# Side-chain replacements in a minibinder against an HRDC domain-containing protein

The surface covered by this minibinder centered on a hydrophobic patch of proline, phenylalanine and methionine, interrupted by a serine and bordered by polar and charged side chains. It belongs to an HRDC domain-containing protein from the Bacteroidota/Chlorobiota group.

Target sequence: MKIKVFHIRLSKEYSESDQEIINDFLKTVIVKKTTQKLISGQTNFWSILVLYDDNNNNNTKSSSGKISYEIDTELSEVERNTFETLKLWRKDKAEQLNVPSFMICHNTELITIAKEKPQKIDDLLKIKGFGEQKTVRFGDDIIALLNSIL

Starting binder, 72 residues: SMSIAELMRELKAAYYGSNPRAFRRYVYQMVRDHGLGEDDIIRLTKEYIPDYEPEDDRFFRRLVREIRRELQ

In silico complex, binder last:
Amino acid sequence: MKIKVFHIRLSKEYSESDQEIINDFLKTVIVKKTTQKLISGQTNFWSILVLYDDNNNNNTKSSSGKISYEIDTELSEVERNTFETLKLWRKDKAEQLNVPSFMICHNTELITIAKEKPQKIDDLLKIKGFGEQKTVRFGDDIIALLNSIL
Amino acid sequence: SMSIAELMRELKAAYYGSNPRAFRRYVYQMVRDHGLGEDDIIRLTKEYIPDYEPEDDRFFRRLVREIRRELQ
């Protein structure tokens, strides 16, 4: 996963050439996400962040052999409901520990849990981002929550 | 000093690496070197980190306020 930032000036004279630069780049990569923001100042322009993979790379699966899903993975209605319930648990745990939610776990980890539906604590060790410490700290909560959904 | 774009790339790496010391260090540089306020930093974080959660706004505001007090 790589990042590149482009600027597109708003003036008529430069806007098309600036767009051509980004369009030429987009032809050479697999685009994962774009984000844009209008930057206002002495010169106004679009700042465009492109997340991409190289076209010739194999799919970069986890090198640890653990299971992982990308943040933009499609979720079924059931998987979405599970993911949203896990997010509420993470919010409550983060509040209890007085830390931001990303110090508990990331959305990619919760998406992976929602799709894999681990049934016991040891199954969490198969999930990228869940090592022994995270599993010990949060595993019982997660398994109990998943059991309560059914 | 690092540009805002470079700082945001490093902040994103610290976020996904769950590295609070590095995270704080890059927020500190955004305040010290670029004069960014809490609203600016939250806006940039939302743009660069797609899974940012809105409930974390209060953590970011507190962090920036602590840094500003330290720099005074």
């Amino acid at each position: 996963m790589k990042i590149k930032v482009f600027h597109i000036r708003l003036s008529k004279e430069y806007s098309e050439s600036d767009q051509e630069i980004i369009n030429d780049f987009l032809k050479t990569v697999i685009v994962k996400k774009t984000t844009q923001k209008l930057i206002s100042g002495q010169t106004n322009f679009w700042s465009i962040l492109v997340l991409y993979d190289d076209n010739n790379n194999n799919n970069t699966k986890s090198s640890s052999g653990k299971i992982s899903y990308e943040i933009d993975t499609e979720l079924s209605e059931v998987e979405r409901n599970t993911f949203e319930t896990l997010k509420l648990w993470r919010k409550d745990k983060a509040e209890q520990l007085n830390v931001p939610s990303f110090m508990i776990c990331h959305n990619t980890e919760l998406i992976t849990i929602a799709k894999e539906k681990p049934q016991k604590i040891d199954d969490l060790l198969k999930i990228k981002g869940f090592g022994e410490q995270k599993t010990v700290r949060f595993g019982d909560d997660i398994i109990a929550l998943l059991n309560s959904i059914l | 000093s690092m540009s805002i774009a470079e700082l945001m790339r490093e902040l994103k790496a610290a976020y996904y690496g769950s590295n609070p010391r590095a995270f704080r260090r890059y927020v500190y540089q955004m305040v010290r070197d670029h004069g960014l306020g809490e609203d600016d930093i939250i806006r940039l974080t939302k743009e660069y980190i797609p899974d940012y959660e809105p409930e974390d706004d209060r953590f970011f505001r507190r962090l920036v306020r602590e840094i500003r007090r330290e720099l005074q």

All structures were modeled, so every effect on binding is a prediction rather than a measurement.

In the starting complex, binder P20, F23 and F59 covered target M103, F102 and P100, respectively. The end of the binder's first helix lay against target H106, while an acidic stretch leading into its fourth helix faced target K87, R90, K91, S101 and N107. Each design was made from, and compared with, the best one up to that point, called the parent. Replacements always refer to the binder.

## 1. D56→H + R58→Y

With D56→H + R58→Y in helix 4, the design was predicted to bind far worse. D56 had hydrogen-bonded to both the backbone and the side chain of target S101, whereas R58 had only grazed target E95 and N98. The variant could not be placed reliably on the target. Loss of the serine bonds was the likelier cause, though the pair did not separate the two effects.

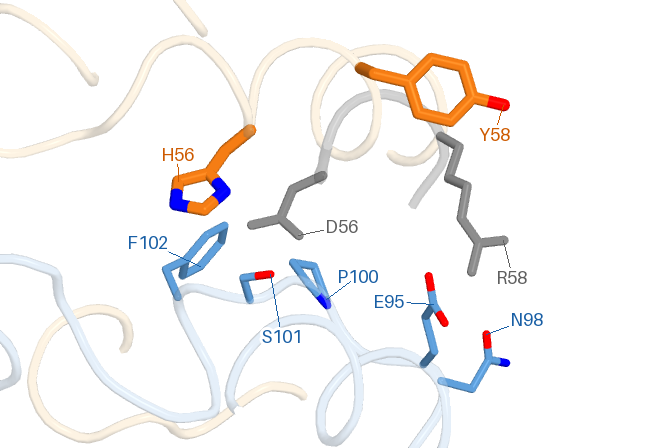
D56→H + R58→Y, with old side chains in gray, new ones in orange, and target E95, N98, P100, S101 and F102 in blue. Only one of the repeated predictions is pictured each time, with dashes for its possible hydrogen bonds; only those that persist from model to model count as bonds in the text.

## 2. F23→I + F59→D

Combining F23→I in helix 2 with F59→D in helix 4 made predicted binding much worse. F23 had rested on target F102 and F59 on target P100, and no dependable complex formed without them. Shrinking one ring to a branched chain and turning the other into a charge probably left the hydrophobic patch poorly covered.

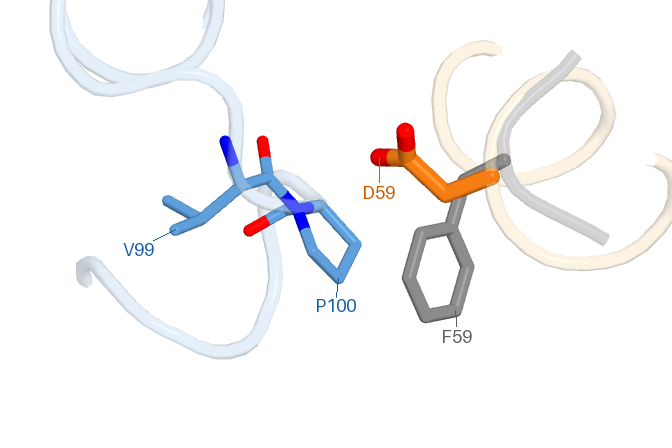
F59→D, laid onto the parent's pose beside target V99 and P100.

## 3. M2→K

The M2→K design was predicted to bind about as well as the parent. Neither side chain at this N-terminal position made a lasting contact with the target, which fit the neutral result. The lysine was not carried forward.

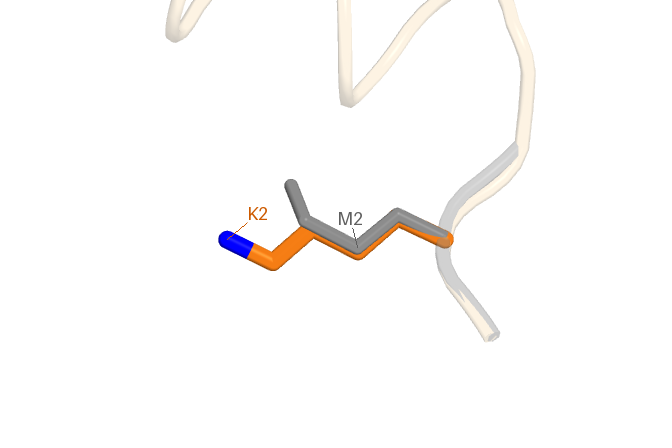
M2→K, with the parent overlaid on the new pose and no target residue near enough to draw.

## 4. D56→L

D56→L gave a design predicted to bind far worse. Aspartate had sat against target P100 and S101, and with leucine the binding mode became uncertain. Leucine branches as aspartate does, but its side chain cannot accept hydrogen bonds, suggesting that shape alone did not satisfy target S101.

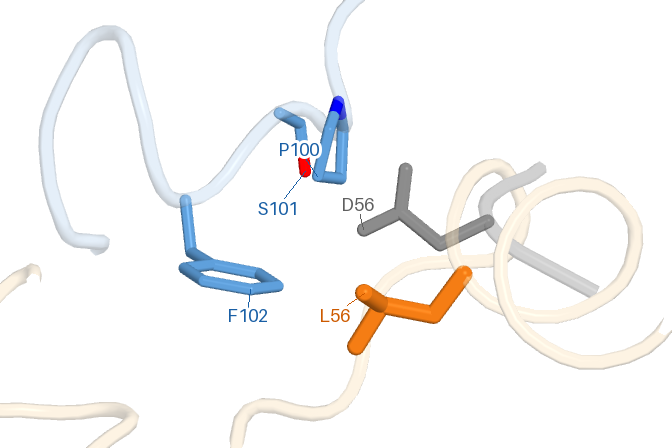
D56→L, superposed on the parent's pose near target P100, S101 and F102.

## 5. D56→Q

After D56→Q, the binder was again predicted to bind much worse. No reliable arrangement emerged, even though glutamine can form hydrogen bonds. It is longer than aspartate and neutral, so the grip on target S101 probably depended on short reach, negative charge or both.

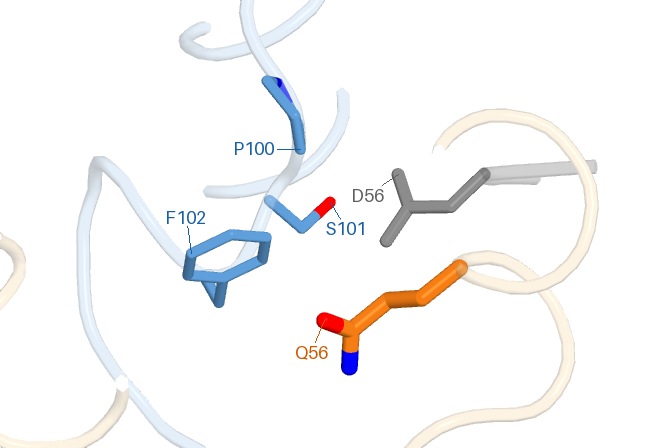
D56→Q beside target P100, S101 and F102.

## 6. I49→V + E55→D

The design carrying I49→V + E55→D was predicted to bind better and became the parent. In the loop before helix 4, V49 reached target F102, which I49 had not steadily touched. D55, in helix 4, kept the glutamate's contact with target K91 and added a salt bridge to it.

The binder also shifted. F23 gained target M103, R24 hydrogen-bonded to the backbone of target N98, and D51 exchanged contact with target I71 for target H106, while Y16 and S18 lost their hydrogen bonds to that histidine. Each new side chain was one carbon shorter, which may have let the binder settle more snugly.

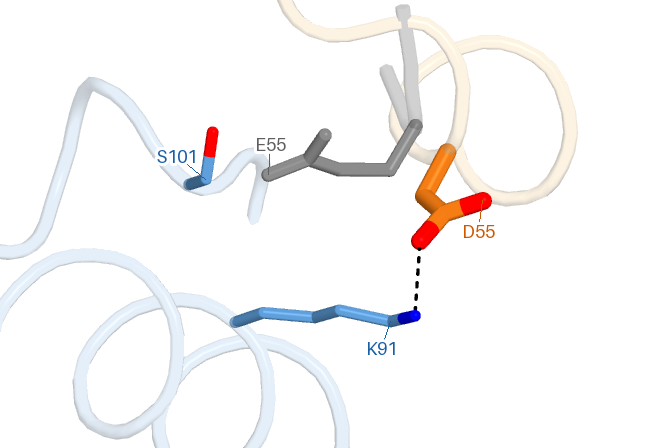
E55→D with target K91 and S101.

## 7. S18→T + D51→G

Two loop replacements, S18→T + D51→G, left the design predicted to bind far worse. S18 had only brushed target M103, H106 and K134, but D51 had leaned on target H106 and hydrogen-bonded to the backbone and side chain of target N107. The variant had no well-defined position on the target. Glycine was the stronger suspect, since it removes a side chain and loosens a loop, but it was not tested alone.

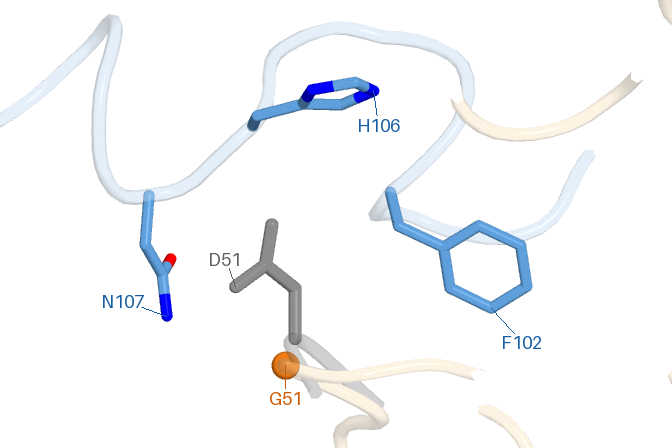
D51→G, laid onto the parent's pose near target F102, H106 and N107.

## 8. G17→A + V49→I

Predicted binding was worse with G17→A + V49→I. Position 17, in helix 1, stayed clear of the target either way, while isoleucine at 49 gave up the contact with target F102. Much of the earlier shift reversed: F23 lost target M103, R24 lost target N98, and Y16 and S18 regained hydrogen bonds to target H106. This pointed to valine as a contributor in design 6, although an effect of A17 could not be excluded.

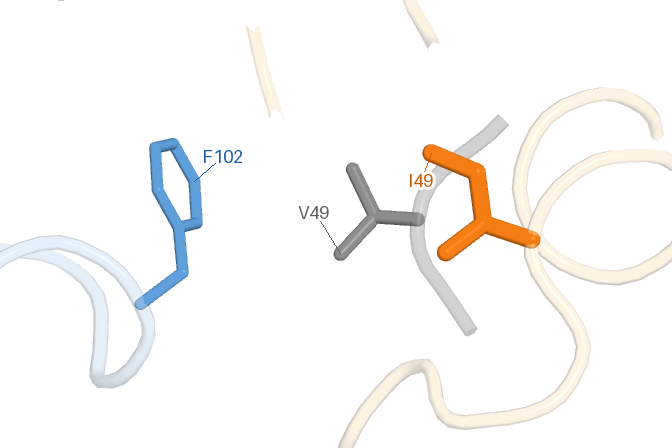
V49→I next to target F102.

## 9. D56→Q

Made in the parent carrying V49 and D55, the D56→Q design was predicted to bind far worse. D56 had lain against target P100 and F102 with both bonds to target S101 intact, and glutamine again yielded no trustworthy complex. The shifted interface apparently relied on those bonds too.

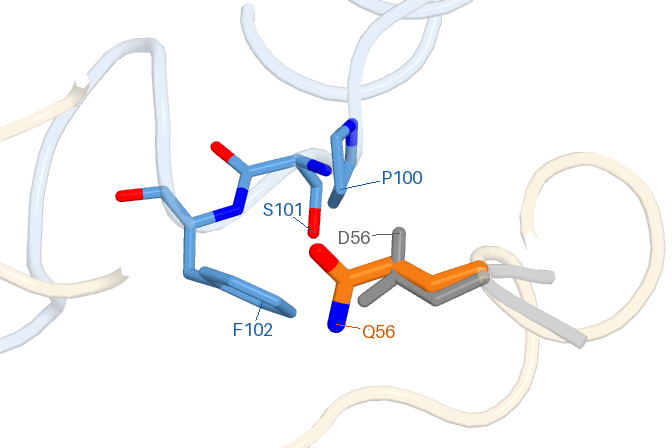
D56→Q, superposed on the parent's pose with target P100, S101 and F102.

## 10. Y52→I

The loop replacement Y52→I produced a design predicted to bind much worse. Y52 had pressed against target F102, and the isoleucine variant could not be positioned with confidence. Isoleucine is hydrophobic but presumably lacked the reach and flat face needed to enclose that ring or support the loop.

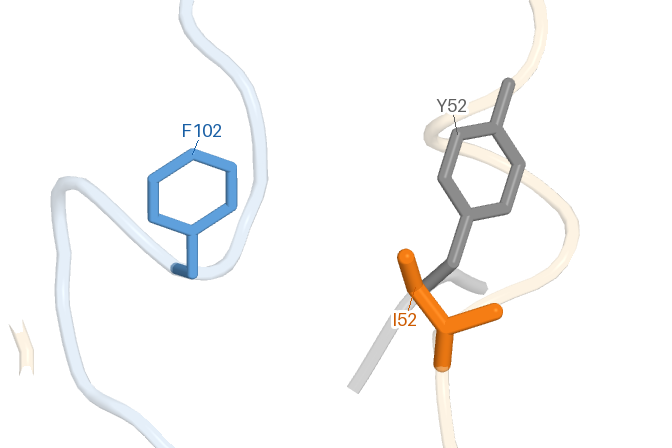
Y52→I beside target F102.

## 11. S18→N + D56→S

With S18→N + D56→S, predicted binding was far worse. S18 had made only glancing contacts, whereas D56 had held target S101, and the variant found no convincing fit. Serine may be too short, as well as uncharged, to stand in for aspartate. That would agree with the other replacements at 56, though N18 may have contributed.

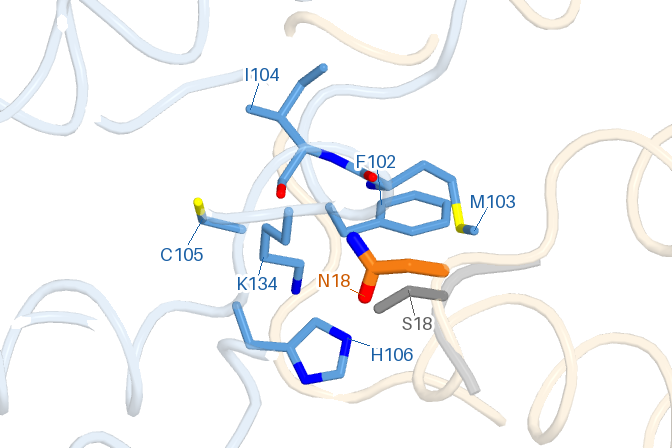
S18→N, laid onto the parent's pose among target residues including M103, H106 and K134.

## 12. D51→F

The D51→F design was predicted to bind worse. Phenylalanine still touched target H106 but lost both hydrogen bonds to target N107. As the binder moved, E53 gained a bond to target N107 but lost its salt bridge to target R90, and D55 no longer nestled against target K91. A bulky ring seemed a poor exchange for aspartate at this polar edge.

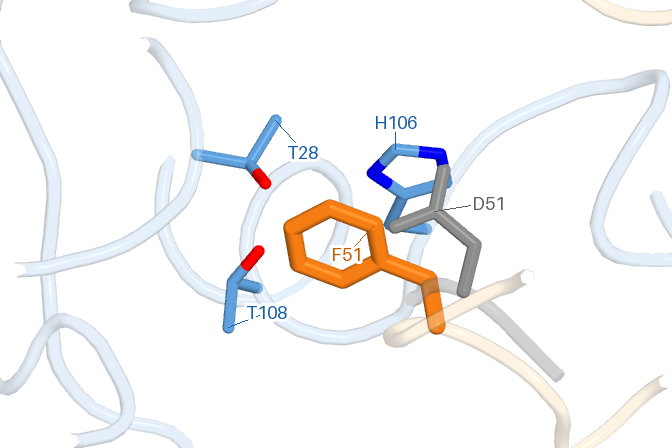
D51→F, with the parent overlaid on the new pose near target T28, H106 and T108.

## 13. R62→E

Reversing a charge in helix 4 through R62→E gave a design predicted to bind worse. Arginine had hydrogen-bonded to target N98, while glutamate found no steady partner. The pose changed, and although Y16 and E53 picked up contacts, F23, R24 and V49 lost theirs with target M103, N98 and F102, respectively. The long hydrogen-bond donor probably helped maintain the seating seen in design 6.

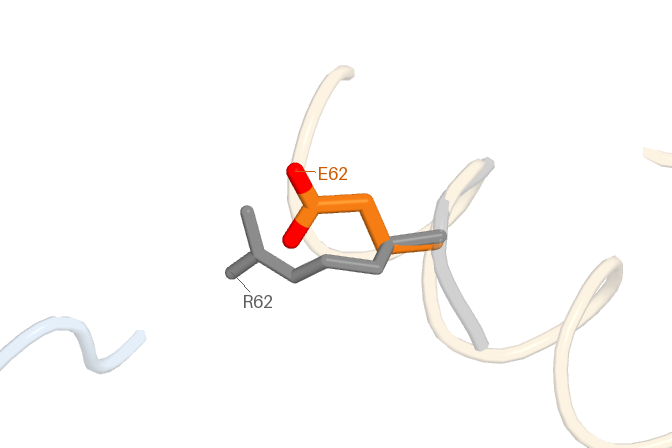
R62→E, with the parent superposed on the new pose and no target residue within drawing distance.

## 14. S18→Y

With S18→Y, the design was predicted to bind better, and it became the parent. Serine had scarcely reached the target from the loop after helix 1, but tyrosine lay against target M103 and R137. Y16 also gained contact with target H106, and F23 with target P100. An aromatic ring suits both methionine and the flat end of arginine, so it plausibly extended the covered surface.

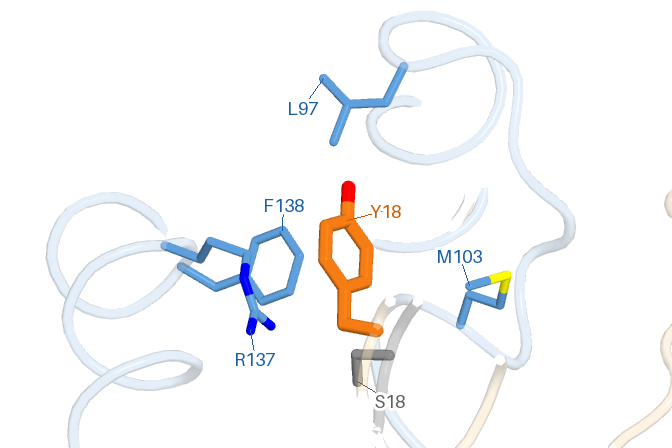
S18→Y, with the parent overlaid on the new pose beside target L97, M103, R137 and F138.

## 15. F59→N

F59→N made predicted binding far worse. The phenylalanine had spanned target N98, V99 and P100, and with asparagine the complex was no longer well defined. A small polar amide probably could not cover the nonpolar valine and proline, which suggested that F59→D had contributed to the result of design 2.

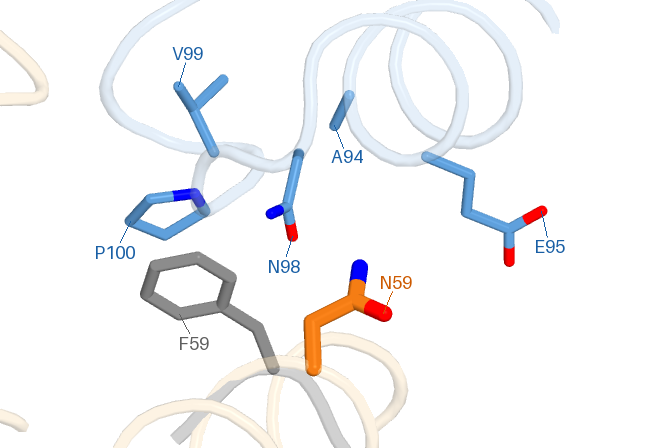
F59→N, laid onto the parent's pose near target A94, E95, N98, V99 and P100.

## 16. Y15→A

The Y15→A design, altered in helix 1, was predicted to bind better and took over as parent. Tyrosine had contacted target F102, M103 and H106, and alanine kept the first two. Elsewhere, close contacts of D51 with target N107 and of F60 with target P100 lapsed. These losses did not explain the gain, and relief of crowding was only a possibility.

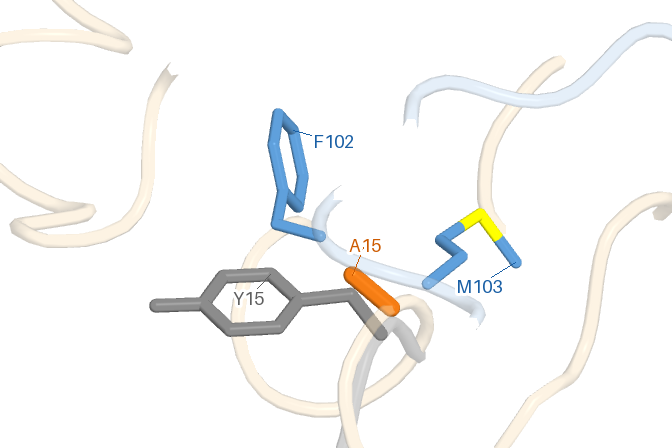
Y15→A, with the parent superposed on the new pose next to target F102 and M103.

## 17. D56→L

In the parent that now included A15 and Y18, D56→L gave a design predicted to bind worse. Leucine stayed against target P100 and F102 but lost both bonds to target S101. The binder shifted, and D55 hydrogen-bonded to that serine while giving up its salt bridge to target K91. Y16 and Y52 also parted from target H106 and F102, respectively. The penalty was smaller than in design 4, perhaps because D55 partly substituted or the rest of the interface held better.

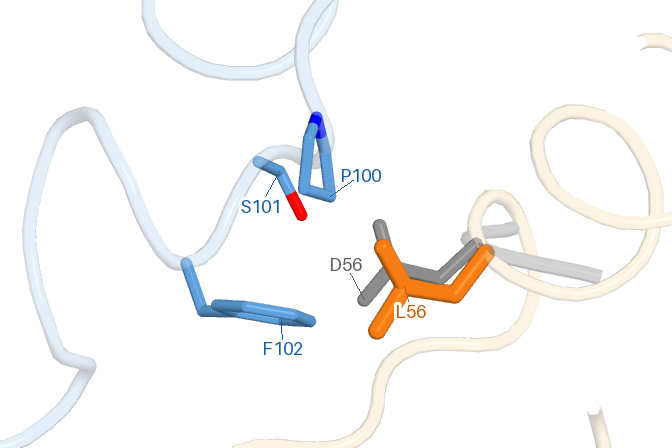
D56→L, with the parent overlaid on the new pose near target P100, S101 and F102.

## 18. F23→L + D51→L

The pair F23→L + D51→L was predicted to bind worse. F23 had covered target P100, F102 and M103, which leucine merely skimmed. L51 still touched target H106 but lacked the aspartate's hydrogen bonds to it and to the backbone of target N107. F60 regained target P100, while Y16 lost target H106 and E53 its salt bridge to target R90. Either replacement could have accounted for the decline.

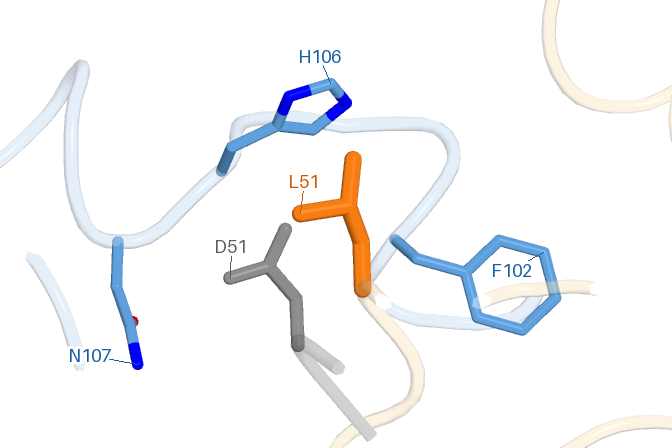
D51→L beside target F102, H106 and N107.

## The best design and what the target favored

The best was design 16, which carried Y15→A + S18→Y + I49→V + E55→D. It was predicted to bind far better than the starting binder, and its interface was modeled with confidence.

Final sequence: SMSIAELMRELKAAAYGYNPRAFRRYVYQMVRDHGLGEDDIIRLTKEYVPDYEPDDDRFFRRLVREIRRELQ

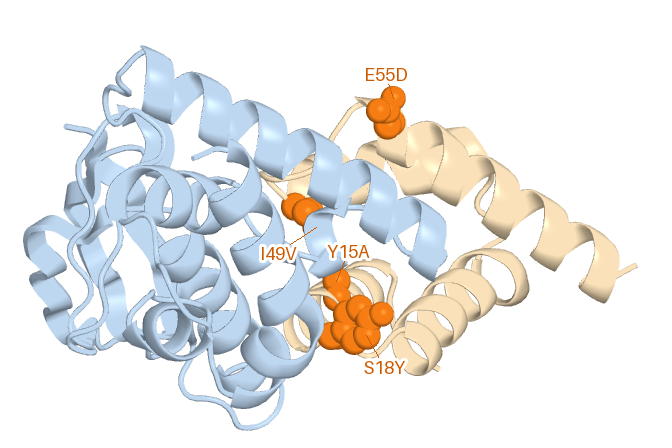
The whole final complex, with the target in pale blue, the binder in pale orange and the side chains that differ from the start as orange spheres.

The predictions favored aromatic cover for the target's V99, P100, F102 and M103. The evidence was clearest for binder Y52 and F59, since F23 was replaced only in pairs. They also favored tyrosine at 18, which reached target R137 and F138 in the final model, and smaller side chains beside target F102: alanine at 15 and probably valine at 49.

Among polar contacts, the predictions most consistently favored aspartate at 56, bonded twice to target S101. They also preferred aspartate at 51 facing target H106 and N107, and arginine at 62 facing target N98. Salt bridges from binder E53, D55 and R58 to target R90, K91 and E95 completed the rim, although none of these positions was tested alone. The changes to avoid, by these predictions, were replacing D56, putting a nonpolar residue at 51, reversing the charge at 62, and removing the rings at 52 or 59.